Biochemist: The target is a right-handed parallel beta-helix repeat-containing protein from Chitinophagaceae.

Target sequence: MVWGYKPVFTVDSSILKISATSPQAVQNPGKIYVKGNLIFQNDLGSGIHVIDNTVPSAAANIGFIKILGNSEISIKGNTLYANSFTDLVVVDIADWQNVKELKRIKGAFNQGAQAGGYPVYNYIPVPERGVYYECAGYNLTHVLTGWVKDSVLNNNCFYP

Starting minibinder: MDLEEMARKIYKKLKKFKGSKAIKKAITLTALADLQPDDDVITVDVPNGKVEIDSNGEISIYKS

Predicted complex (target, then binder):
């Protein structure tokens, strides 16, 4: 047994609701997208930071769009296209403080049986690199919410 | 073709593309965002070449 991480799941699918919240600290920065005076920056597994770049030297994190399991985005006009785990979501961001989910295509990114992958950490990163984590089986009826530090077997999965 | 049909068609066709699941999701999302009804094709640059997607969701992969 070594220190590592265990996944945390819930059956409460309401946590998949897409909403705007107060600014959050950047944890796992991903791709950026510039839209006018705003920058949208993915935070892997959590959603998108909204950054006011009206004065670039004074850019400020002003909000957050929660999209659990998000890793990729694309924006055209006022429409955000993103994943939430294996779902494709289409979101109206014209008023980013009051985002609206326009469409959810369930399983759009699901390729059936996982081909050599560990889908849970592909959606929400394990908090540390170079540690073991519990490889618990993927369960389509449960939503991954994060990771908790705990003792794990050293023959589990490894996050390099 | 509606958005769901297009998304599923593009992502399924990318099964043959030798790349990460992240790149395949990005190509699909970019295509849905950028394709217009009157566009011939869009082109997405990838590490080993280019992927072209047309307004019918047909995909051509070009190595460079």
């Amino acid at each position: 047994m070594v220190w590592g991480y265990k996944p945390v799941f819930t059956v409460d699918s309401s946590i998949l609701k897409i909403s705007a919240t107060s600014p959050q600290a950047v944890q796992n920065p991903g791709k950026i997208y510039v839209k006018g005076n705003l920058i949208f920056q993915n935070d892997l597994g959590s959603g998108i930071h909204v950054i006011d770049n009206t004065v670039p030297s004074a850019a400020a994190n002003i909000g957050f769009i929660k999209i659990l399991g998000n890793s990729e985005i694309s924006i055209k006009g006022n429409t955000l296209y993103a994943n939430s785990f294996t779902d494709l979501v289409v979101v109206d961001i014209a008023d980013w403080q009051n985002v609206k989910e326009l469409k959810r295509i369930k399983g759009a990114f699901n390729q059936g049986a996982q081909a050599g992958g560990y889908p849970v950490y592909n959606y929400i990163p394990v908090p540390e690199r170079g540690v073991y984590y519990e490889c618990a089986g993927y369960n389509l009826t449960h939503v991954l919410t994060g990771w908790v530090k705990d003792s794990v077997l050293n023959n589990n999965c490894f996050y390099p | 073709m509606d958005l769901e049909e297009m998304a599923r068609k593009i992502y399924k066709k990318l099964k043959k593309f030798k790349g990460s699941k992240a790149i395949k999701k990005a190509i699909t999302l970019t295509a849905l965002a950028d394709l217009q009804p009157d566009d011939d094709v869009i082109t997405v640059d990838v590490p080993n070449g280019k992927v072209e997607i047309d307004s019918n969701g047909e995909i051509s992969i070009y190595k460079s």

Structural biologist: Every structure and binding outcome here is a prediction, with no measurement behind it.

Biochemist: Step 1 is Y11W/L29N. In the binder, Tyr11 on helix 1 touches target Phe109 and Gln111, while Leu29 on helix 2 nestles among target Glu72, Ile73, Tyr81, Ala82, Leu88 and Phe109. Plainly, is the pair predicted to help or harm binding?

Structural biologist: Harm, greatly. No reliable binding arrangement emerges. Polar asparagine probably suits that largely greasy patch poorly, though the bulkier tryptophan may contribute.

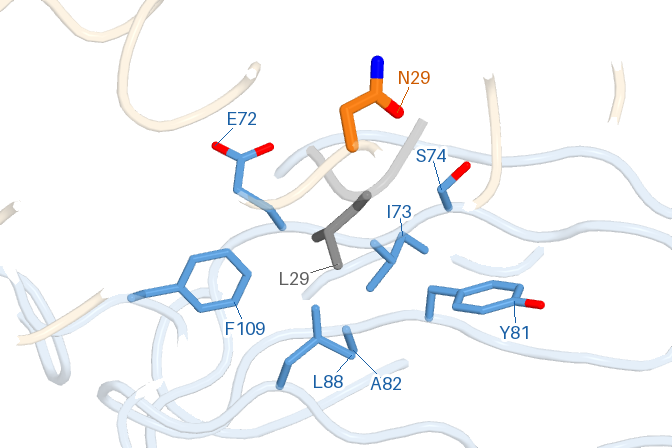
L29N overlaid on the earlier pose near target Tyr81, Leu88 and Phe109, with the old side chain gray, the new orange and target residues blue. Only one of the repeated predictions is pictured each time, with dashes for its possible hydrogen bonds; only those that persist from model to model count as bonds in the text.

Biochemist: Step 2 is E4M/A33L. Binder Glu4 rests against target Ile105, and binder Ala33 against target Tyr81. Does this improve predicted binding?

Structural biologist: No, it is a large regression, and the binder's placement becomes uncertain. Leucine may need more room than alanine's spot offers, but either mutation could be responsible.

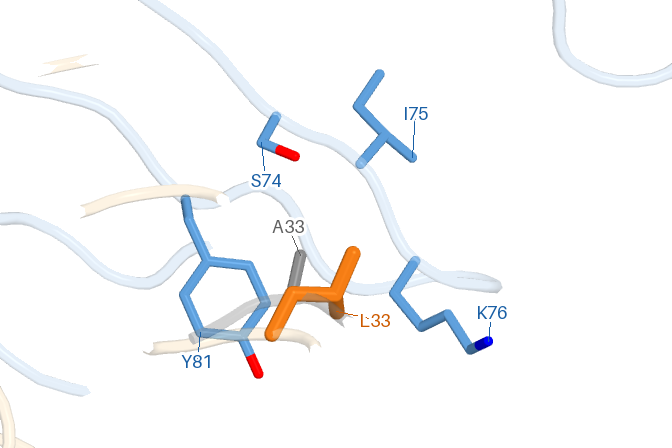
A33L overlaid on the earlier pose near target Ser74, Lys76 and Tyr81.

Biochemist: Step 3, L29Y/A33M, enlarges two binder residues that both touch target Tyr81. Does it reduce predicted affinity?

Structural biologist: Yes, sharply, leaving no trustworthy docking. I suspect the larger side chains crowd a face where helix 2 already lies close to the target's strands.

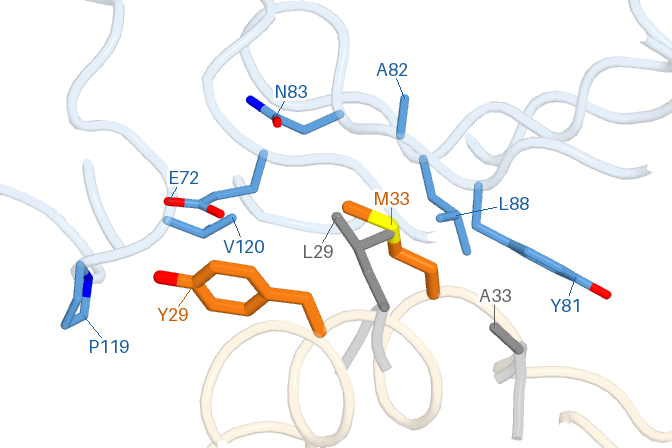
L29Y/A33M near target Tyr81, Ala82 and Leu88.

Biochemist: Step 4 is R8Y/A22H. Binder Arg8 hydrogen-bonds to the backbone of target Lys106, and binder Ala22 grazes target Glu72. Suppose I say predicted recognition suffers. True?

Structural biologist: True, severely, and the complex cannot be modelled with confidence. Tyrosine may not reproduce arginine's bond, or histidine may be too large beside target Glu72.

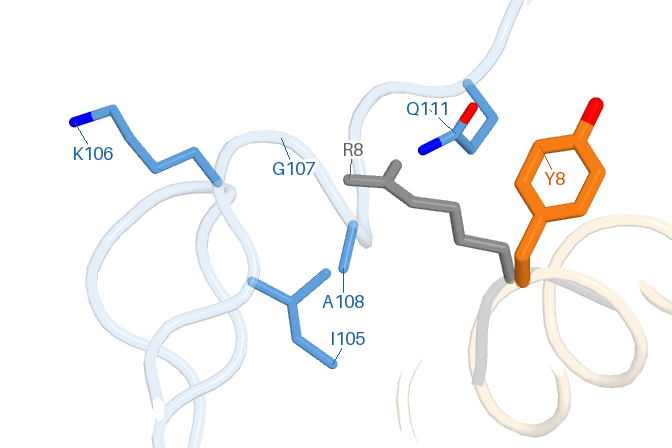
R8Y near target Ile105, Lys106 and Gly107.

Biochemist: Step 5 is K25I/K50R. Binder Lys25, on helix 2, lies against target Glu72, Asn83 and Phe109; binder Lys50, on strand 2, has no stable contact. Predicted help or harm?

Structural biologist: Harm. The binder docks differently, and neither new residue keeps hold of the target. The contacts don't explain the move.

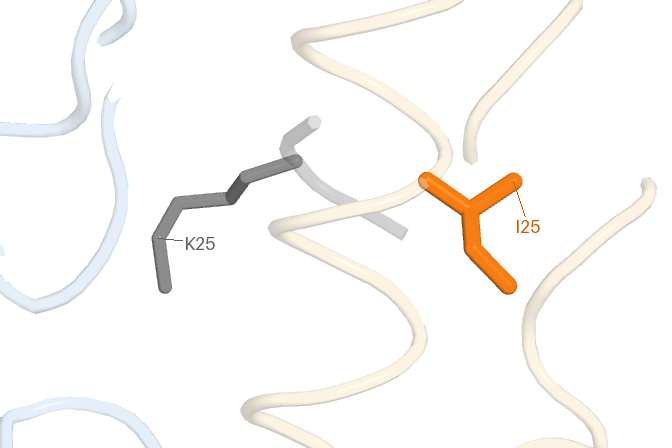
K25I with the old binder overlaid on the new pose and no target residue close enough to draw.

Biochemist: Step 6 pairs that same Lys25 mutation with one at binder Asp34, which skims target Lys76: K25I/D34N. Is it a predicted improvement?

Structural biologist: Yes, and it becomes the current lead. Binder Ile25 keeps lysine's three partners, and Asn34 brushes target Ser74 and Lys76. Binder Tyr11 and Lys21 gain hydrogen bonds to target Gln111 and Tyr123, respectively. Isoleucine plausibly suits the target's Phe109 ring, but given step 5, its effect seems to depend on the accompanying mutation.

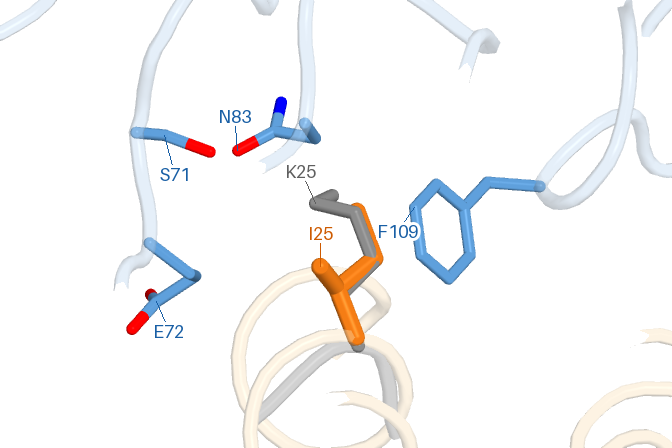
K25I near target Glu72, Asn83 and Phe109.

Biochemist: Step 7 is R8E/K15Q. Binder Arg8 bonds to the target's Lys106 backbone, and binder Lys15 leans on target Gln111. Does predicted affinity fall?

Structural biologist: No, it stays about level, and the current lead stands. Binder Glu8 loses contact and Tyr11 loses its bond to target Gln111, which Gln15 still touches. Those two bonds look dispensable here.

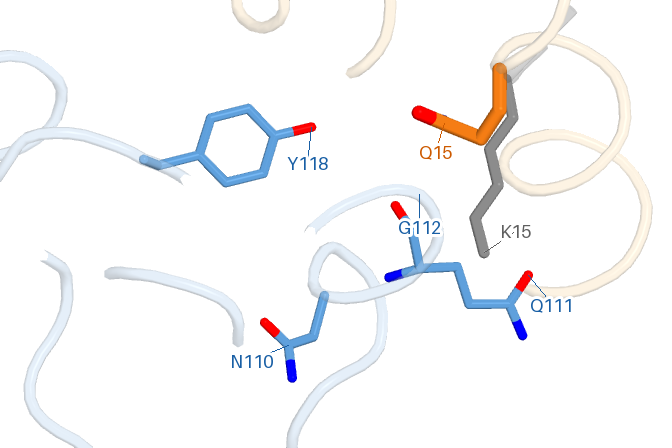
K15Q near target Asn110 and Gln111.

Biochemist: Step 8, I25F/L29S, changes two binder residues that share target Glu72 and Phe109. My claim is that predicted recognition is impaired. True?

Structural biologist: True, badly; no dependable complex appears. Serine probably leaves leucine's hydrophobic space unfilled, and phenylalanine may not fit where isoleucine does.

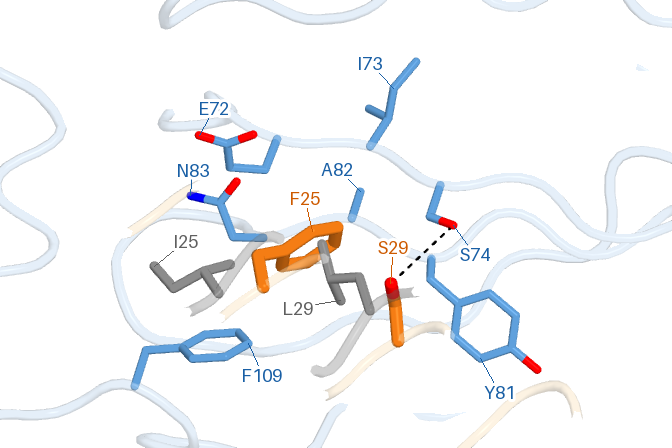
I25F/L29S near target Glu72, Tyr81, Asn83 and Phe109.

Biochemist: Step 9 is Y11F/K21V. Binder Tyr11 touches and hydrogen-bonds to target Gln111 and Phe109, the latter through its backbone. Binder Lys21 touches target Gln111 and bonds to Tyr123. Does the prediction say help or harm?

Structural biologist: Considerable harm. Binder Phe11 keeps the packing without the bonds, and Val21 loses contact. The binder shifts, its Ile23 taking over Ile25's partners. Losing polar anchors may let helix 2 slip.

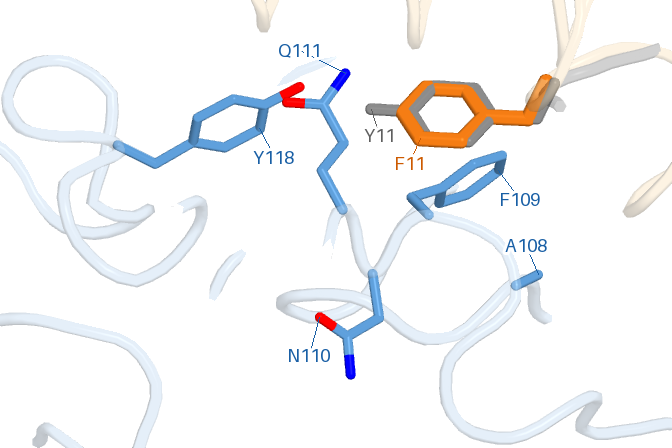
Y11F near target Phe109 and Gln111.

Biochemist: Step 10 is A22G/K63R. Binder Ala22 only grazes target Glu72, and binder Lys63, on strand 3, has no lasting contact. Does modelled binding improve?

Structural biologist: Yes, making this the current lead. Binder Gly22 still grazes target Glu72, and Arg63 stays off the interface, so the contacts don't account for the gain.

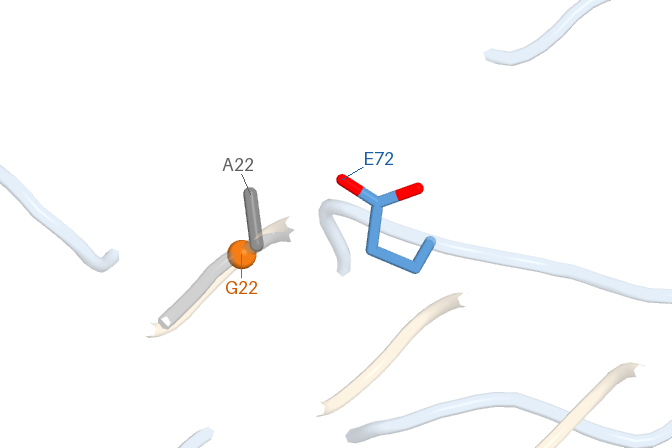
A22G beside target Glu72.

Biochemist: Step 11 is T30S/L32K. Binder Thr30 skims target Ser74, and binder Leu32 lies against target Tyr81. Does this lower expected affinity?

Structural biologist: Yes, steeply, with no credible placement. Putting lysine's charge against a hydrophobic surface is the likelier cause, though the serine is not tested alone.

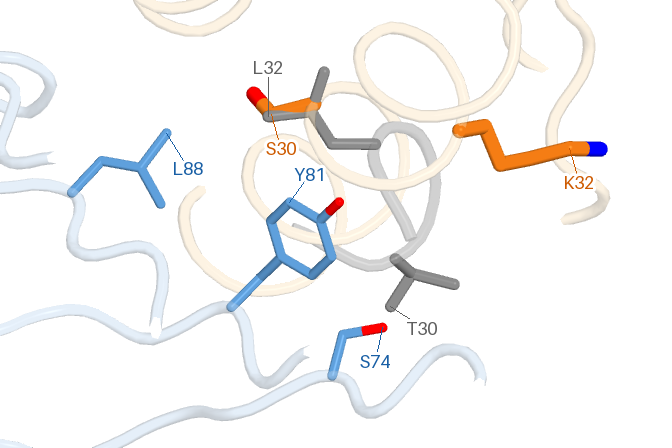
T30S/L32K near target Ser74, Tyr81 and Leu88.

Biochemist: Step 12 is E4M/I25L. Binder Glu4 meets target Ile105, and binder Ile25 meets target Glu72, Asn83 and Phe109. Predicted recognition would worsen: true?

Structural biologist: True, by a lot, although both new residues keep those partners. Binder Lys15 loses a bond to target Asn110's backbone and Leu29 leaves target Leu88, while binder Leu3 and Tyr11 gain contacts. Isoleucine's branching may matter, but E4M also features in an earlier large loss.

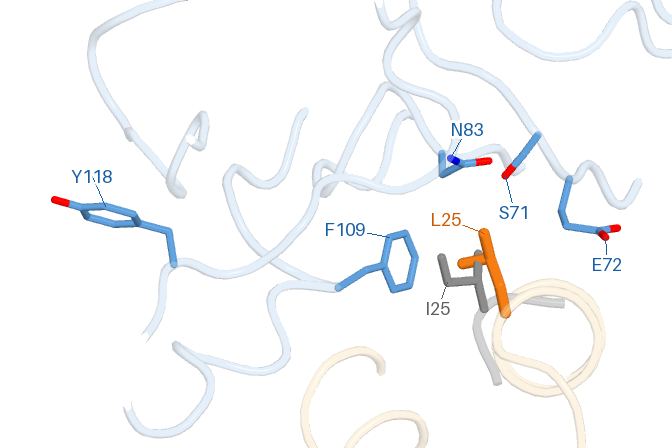
I25L near target Glu72, Asn83 and Phe109.

Biochemist: Step 13 is A26E/L29F. Binder Ala26 touches target Glu72, and Leu29 fills its patch by target Tyr81 and Phe109. Helpful or harmful, as predicted?

Structural biologist: Very harmful. Binder Glu26 forms a salt bridge with target Lys31, and Phe29 adds target Asn83, but binder Lys15 again loses its backbone bond. The ring may be too bulky, or the new acid too near target Glu72. Extra contacts need not mean a better fit.

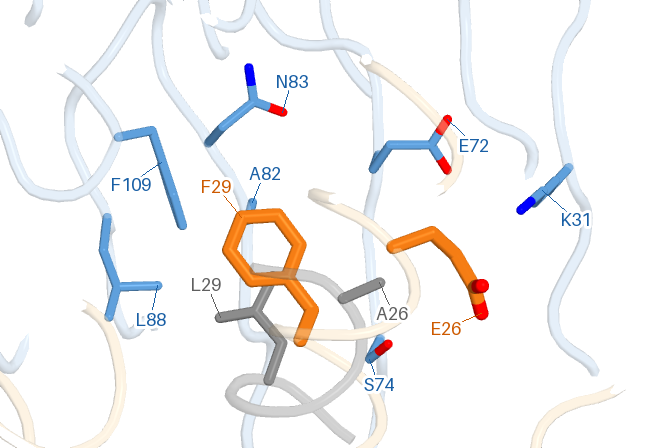
A26E/L29F near target Lys31, Glu72, Asn83 and Phe109.

Biochemist: Step 14 is E4A/Y11N. Binder Glu4 rests on target Ile105, and binder Tyr11 on target Phe109. Is that an improvement in the predictions?

Structural biologist: No, a major regression. Binder Ala4 keeps its contact, and Asn11 hydrogen-bonds to target Gln111 and the Ala108 backbone. However, the packing against target Phe109 goes, as do the backbone bonds from binder Arg8 and Lys15. The new bonds probably cannot replace an aromatic ring.

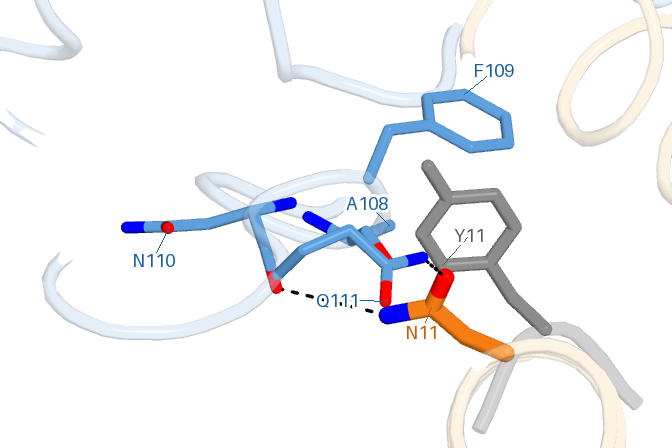
Y11N near target Ala108, Phe109 and Gln111.

Biochemist: Step 15 is L3D/Y11F. Binder Leu3 touches target Ile105, and Tyr11 again starts on target Phe109. Is affinity predicted to drop?

Structural biologist: No, it is roughly unchanged, so the current lead stays. Binder Asp3 trades its contact for a salt bridge with target Lys103, and Phe11 touches target Phe109 and Gln111. The ring seems sufficient here, which casts suspicion on K21V in step 9. Binder Lys15's bond disappears too, so its loss alone hardly explains the preceding declines.

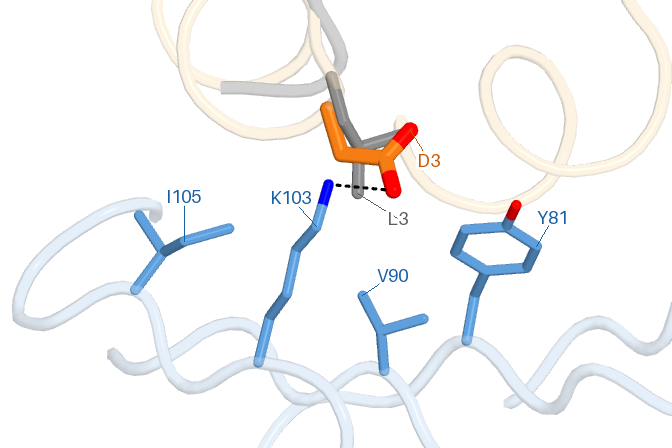
L3D near target Lys103 and Ile105.

Biochemist: Step 16, I25V/L29N, returns to the two helix 2 residues against target Glu72 and Phe109. Say it impairs predicted recognition. True?

Structural biologist: True, heavily, and the docking becomes unreliable. Both mutations remove hydrophobic surface, probably weakening the center of the interface.

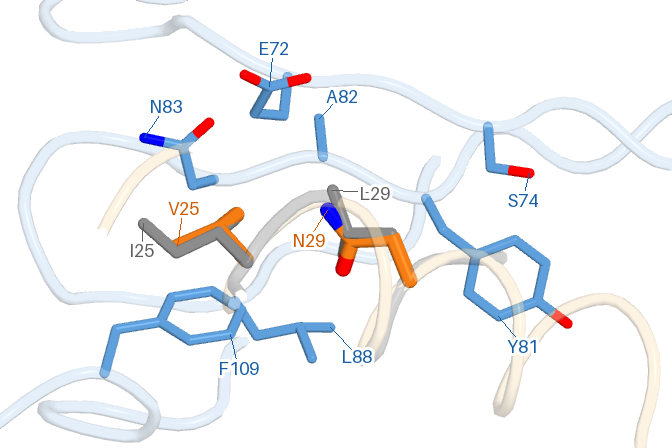
I25V/L29N overlaid on the earlier pose near target Glu72, Tyr81 and Phe109.

Biochemist: Step 17 is T30F/I59V. Binder Thr30 brushes target Ser74, and binder Ile59, on strand 3, makes no consistent contact. Does it help or harm computed binding?

Structural biologist: It helps, and becomes the current lead. Binder Phe30 still only brushes target Ser74, and Val59 stays clear. Binder Arg8 gains a bond to target Gly107's backbone, while Leu29 leaves target Leu88. The benefit may be indirect, through how the binder sits.

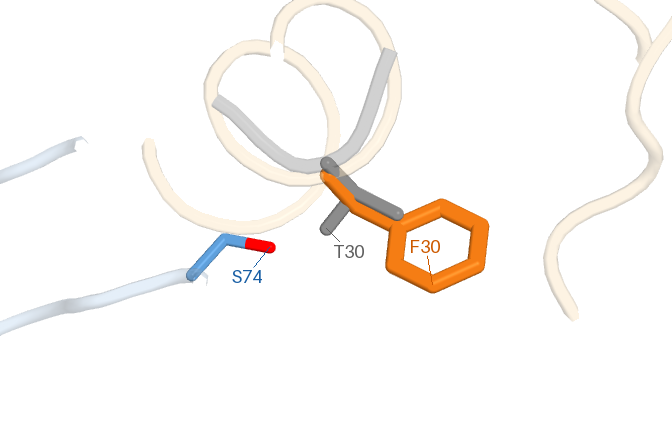
T30F beside target Ser74.

Biochemist: Step 18 is T43I/G49I. Neither binder Thr43, on strand 1, nor Gly49, in a loop, holds a target contact. Is predicted binding better?

Structural biologist: No, worse. Neither isoleucine engages the target. Binder Arg8 loses its bond to target Gly107, and Leu29 replaces Leu32 against target Leu88. Replacing a loop glycine may strain the binder's fold.

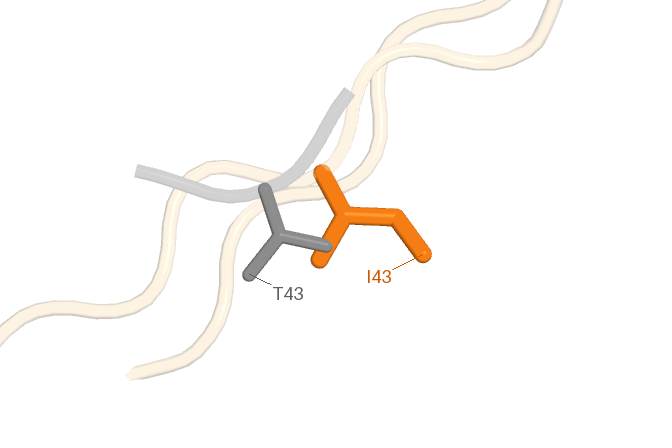
T43I, with no target residue close enough to draw.

Biochemist: Step 19 is K21E/F30L. Binder Lys21 lies along target Gln111 and Tyr123, and binder Phe30 skims target Ser74. Does modelled affinity decrease?

Structural biologist: Yes, drastically, with no convincing complex. Since position 30 makes so little contact, I suspect the shorter, oppositely charged Glu21, though the pairing leaves that open.

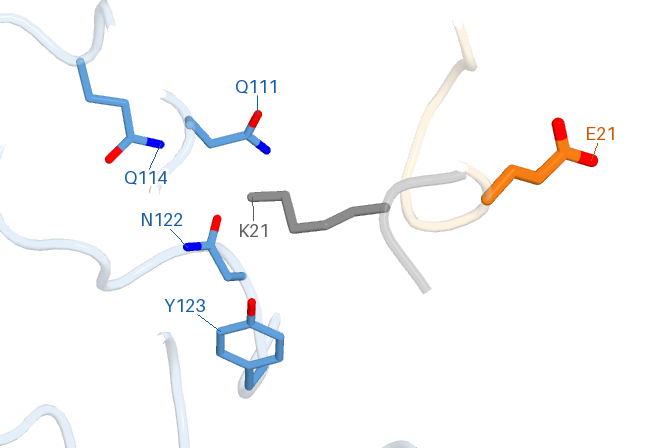
K21E overlaid on the earlier pose near target Gln111 and Tyr123.

Biochemist: Which design comes out best overall?

Structural biologist: The one from step 17, carrying A22G/K25I/T30F/D34N/I59V/K63R. It is predicted to bind far better than the start, with a confidently modelled interface.

Final sequence: MDLEEMARKIYKKLKKFKGSKGIKIAITLFALANLQPDDDVITVDVPNGKVEIDSNGEVSIYRS

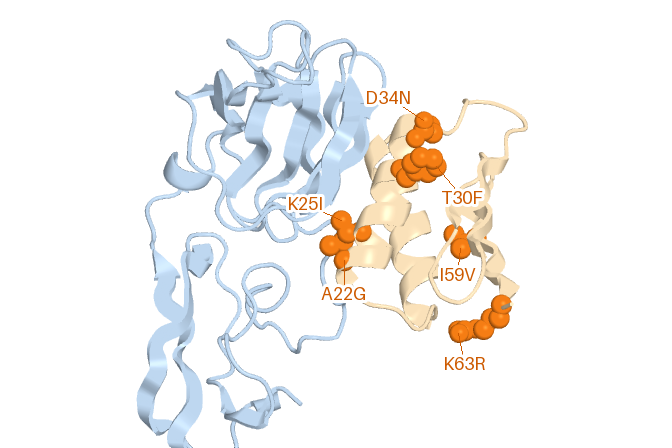
The whole final complex, with the target pale blue, the binder pale orange and side chains that differ from the start as orange spheres.

Biochemist: So what does this target want from a binder?

Structural biologist: The predictions favor a closely fitted hydrophobic face on helix 2, covering target Tyr81, Leu88 and Phe109. Binder Leu29 is central, flanked by Ile25, Thr28 and Leu32, with small alanines at 26 and 33. Every variant replacing Leu29, whether with a polar or an aromatic residue, fares far worse.

Around that core, they favor an aromatic ring at binder position 11 against target Phe109, and Lys21 along target Gln111 and Tyr123. Binder Glu4, beside target Ile105, is worth keeping, while positions 3, 8 and 15 tolerate some polar substitutions. Gly22, Phe30, Asn34, Val59 and Arg63 accompany predicted gains despite little or no contact.

The predictions argue against added bulk at binder positions 22 and 33, charge at 26 or 32, replacing Ile25 or Lys21, and sacrificing snug packing for extra polar bonds. Because every step changes two residues, each of these preferences remains an inference.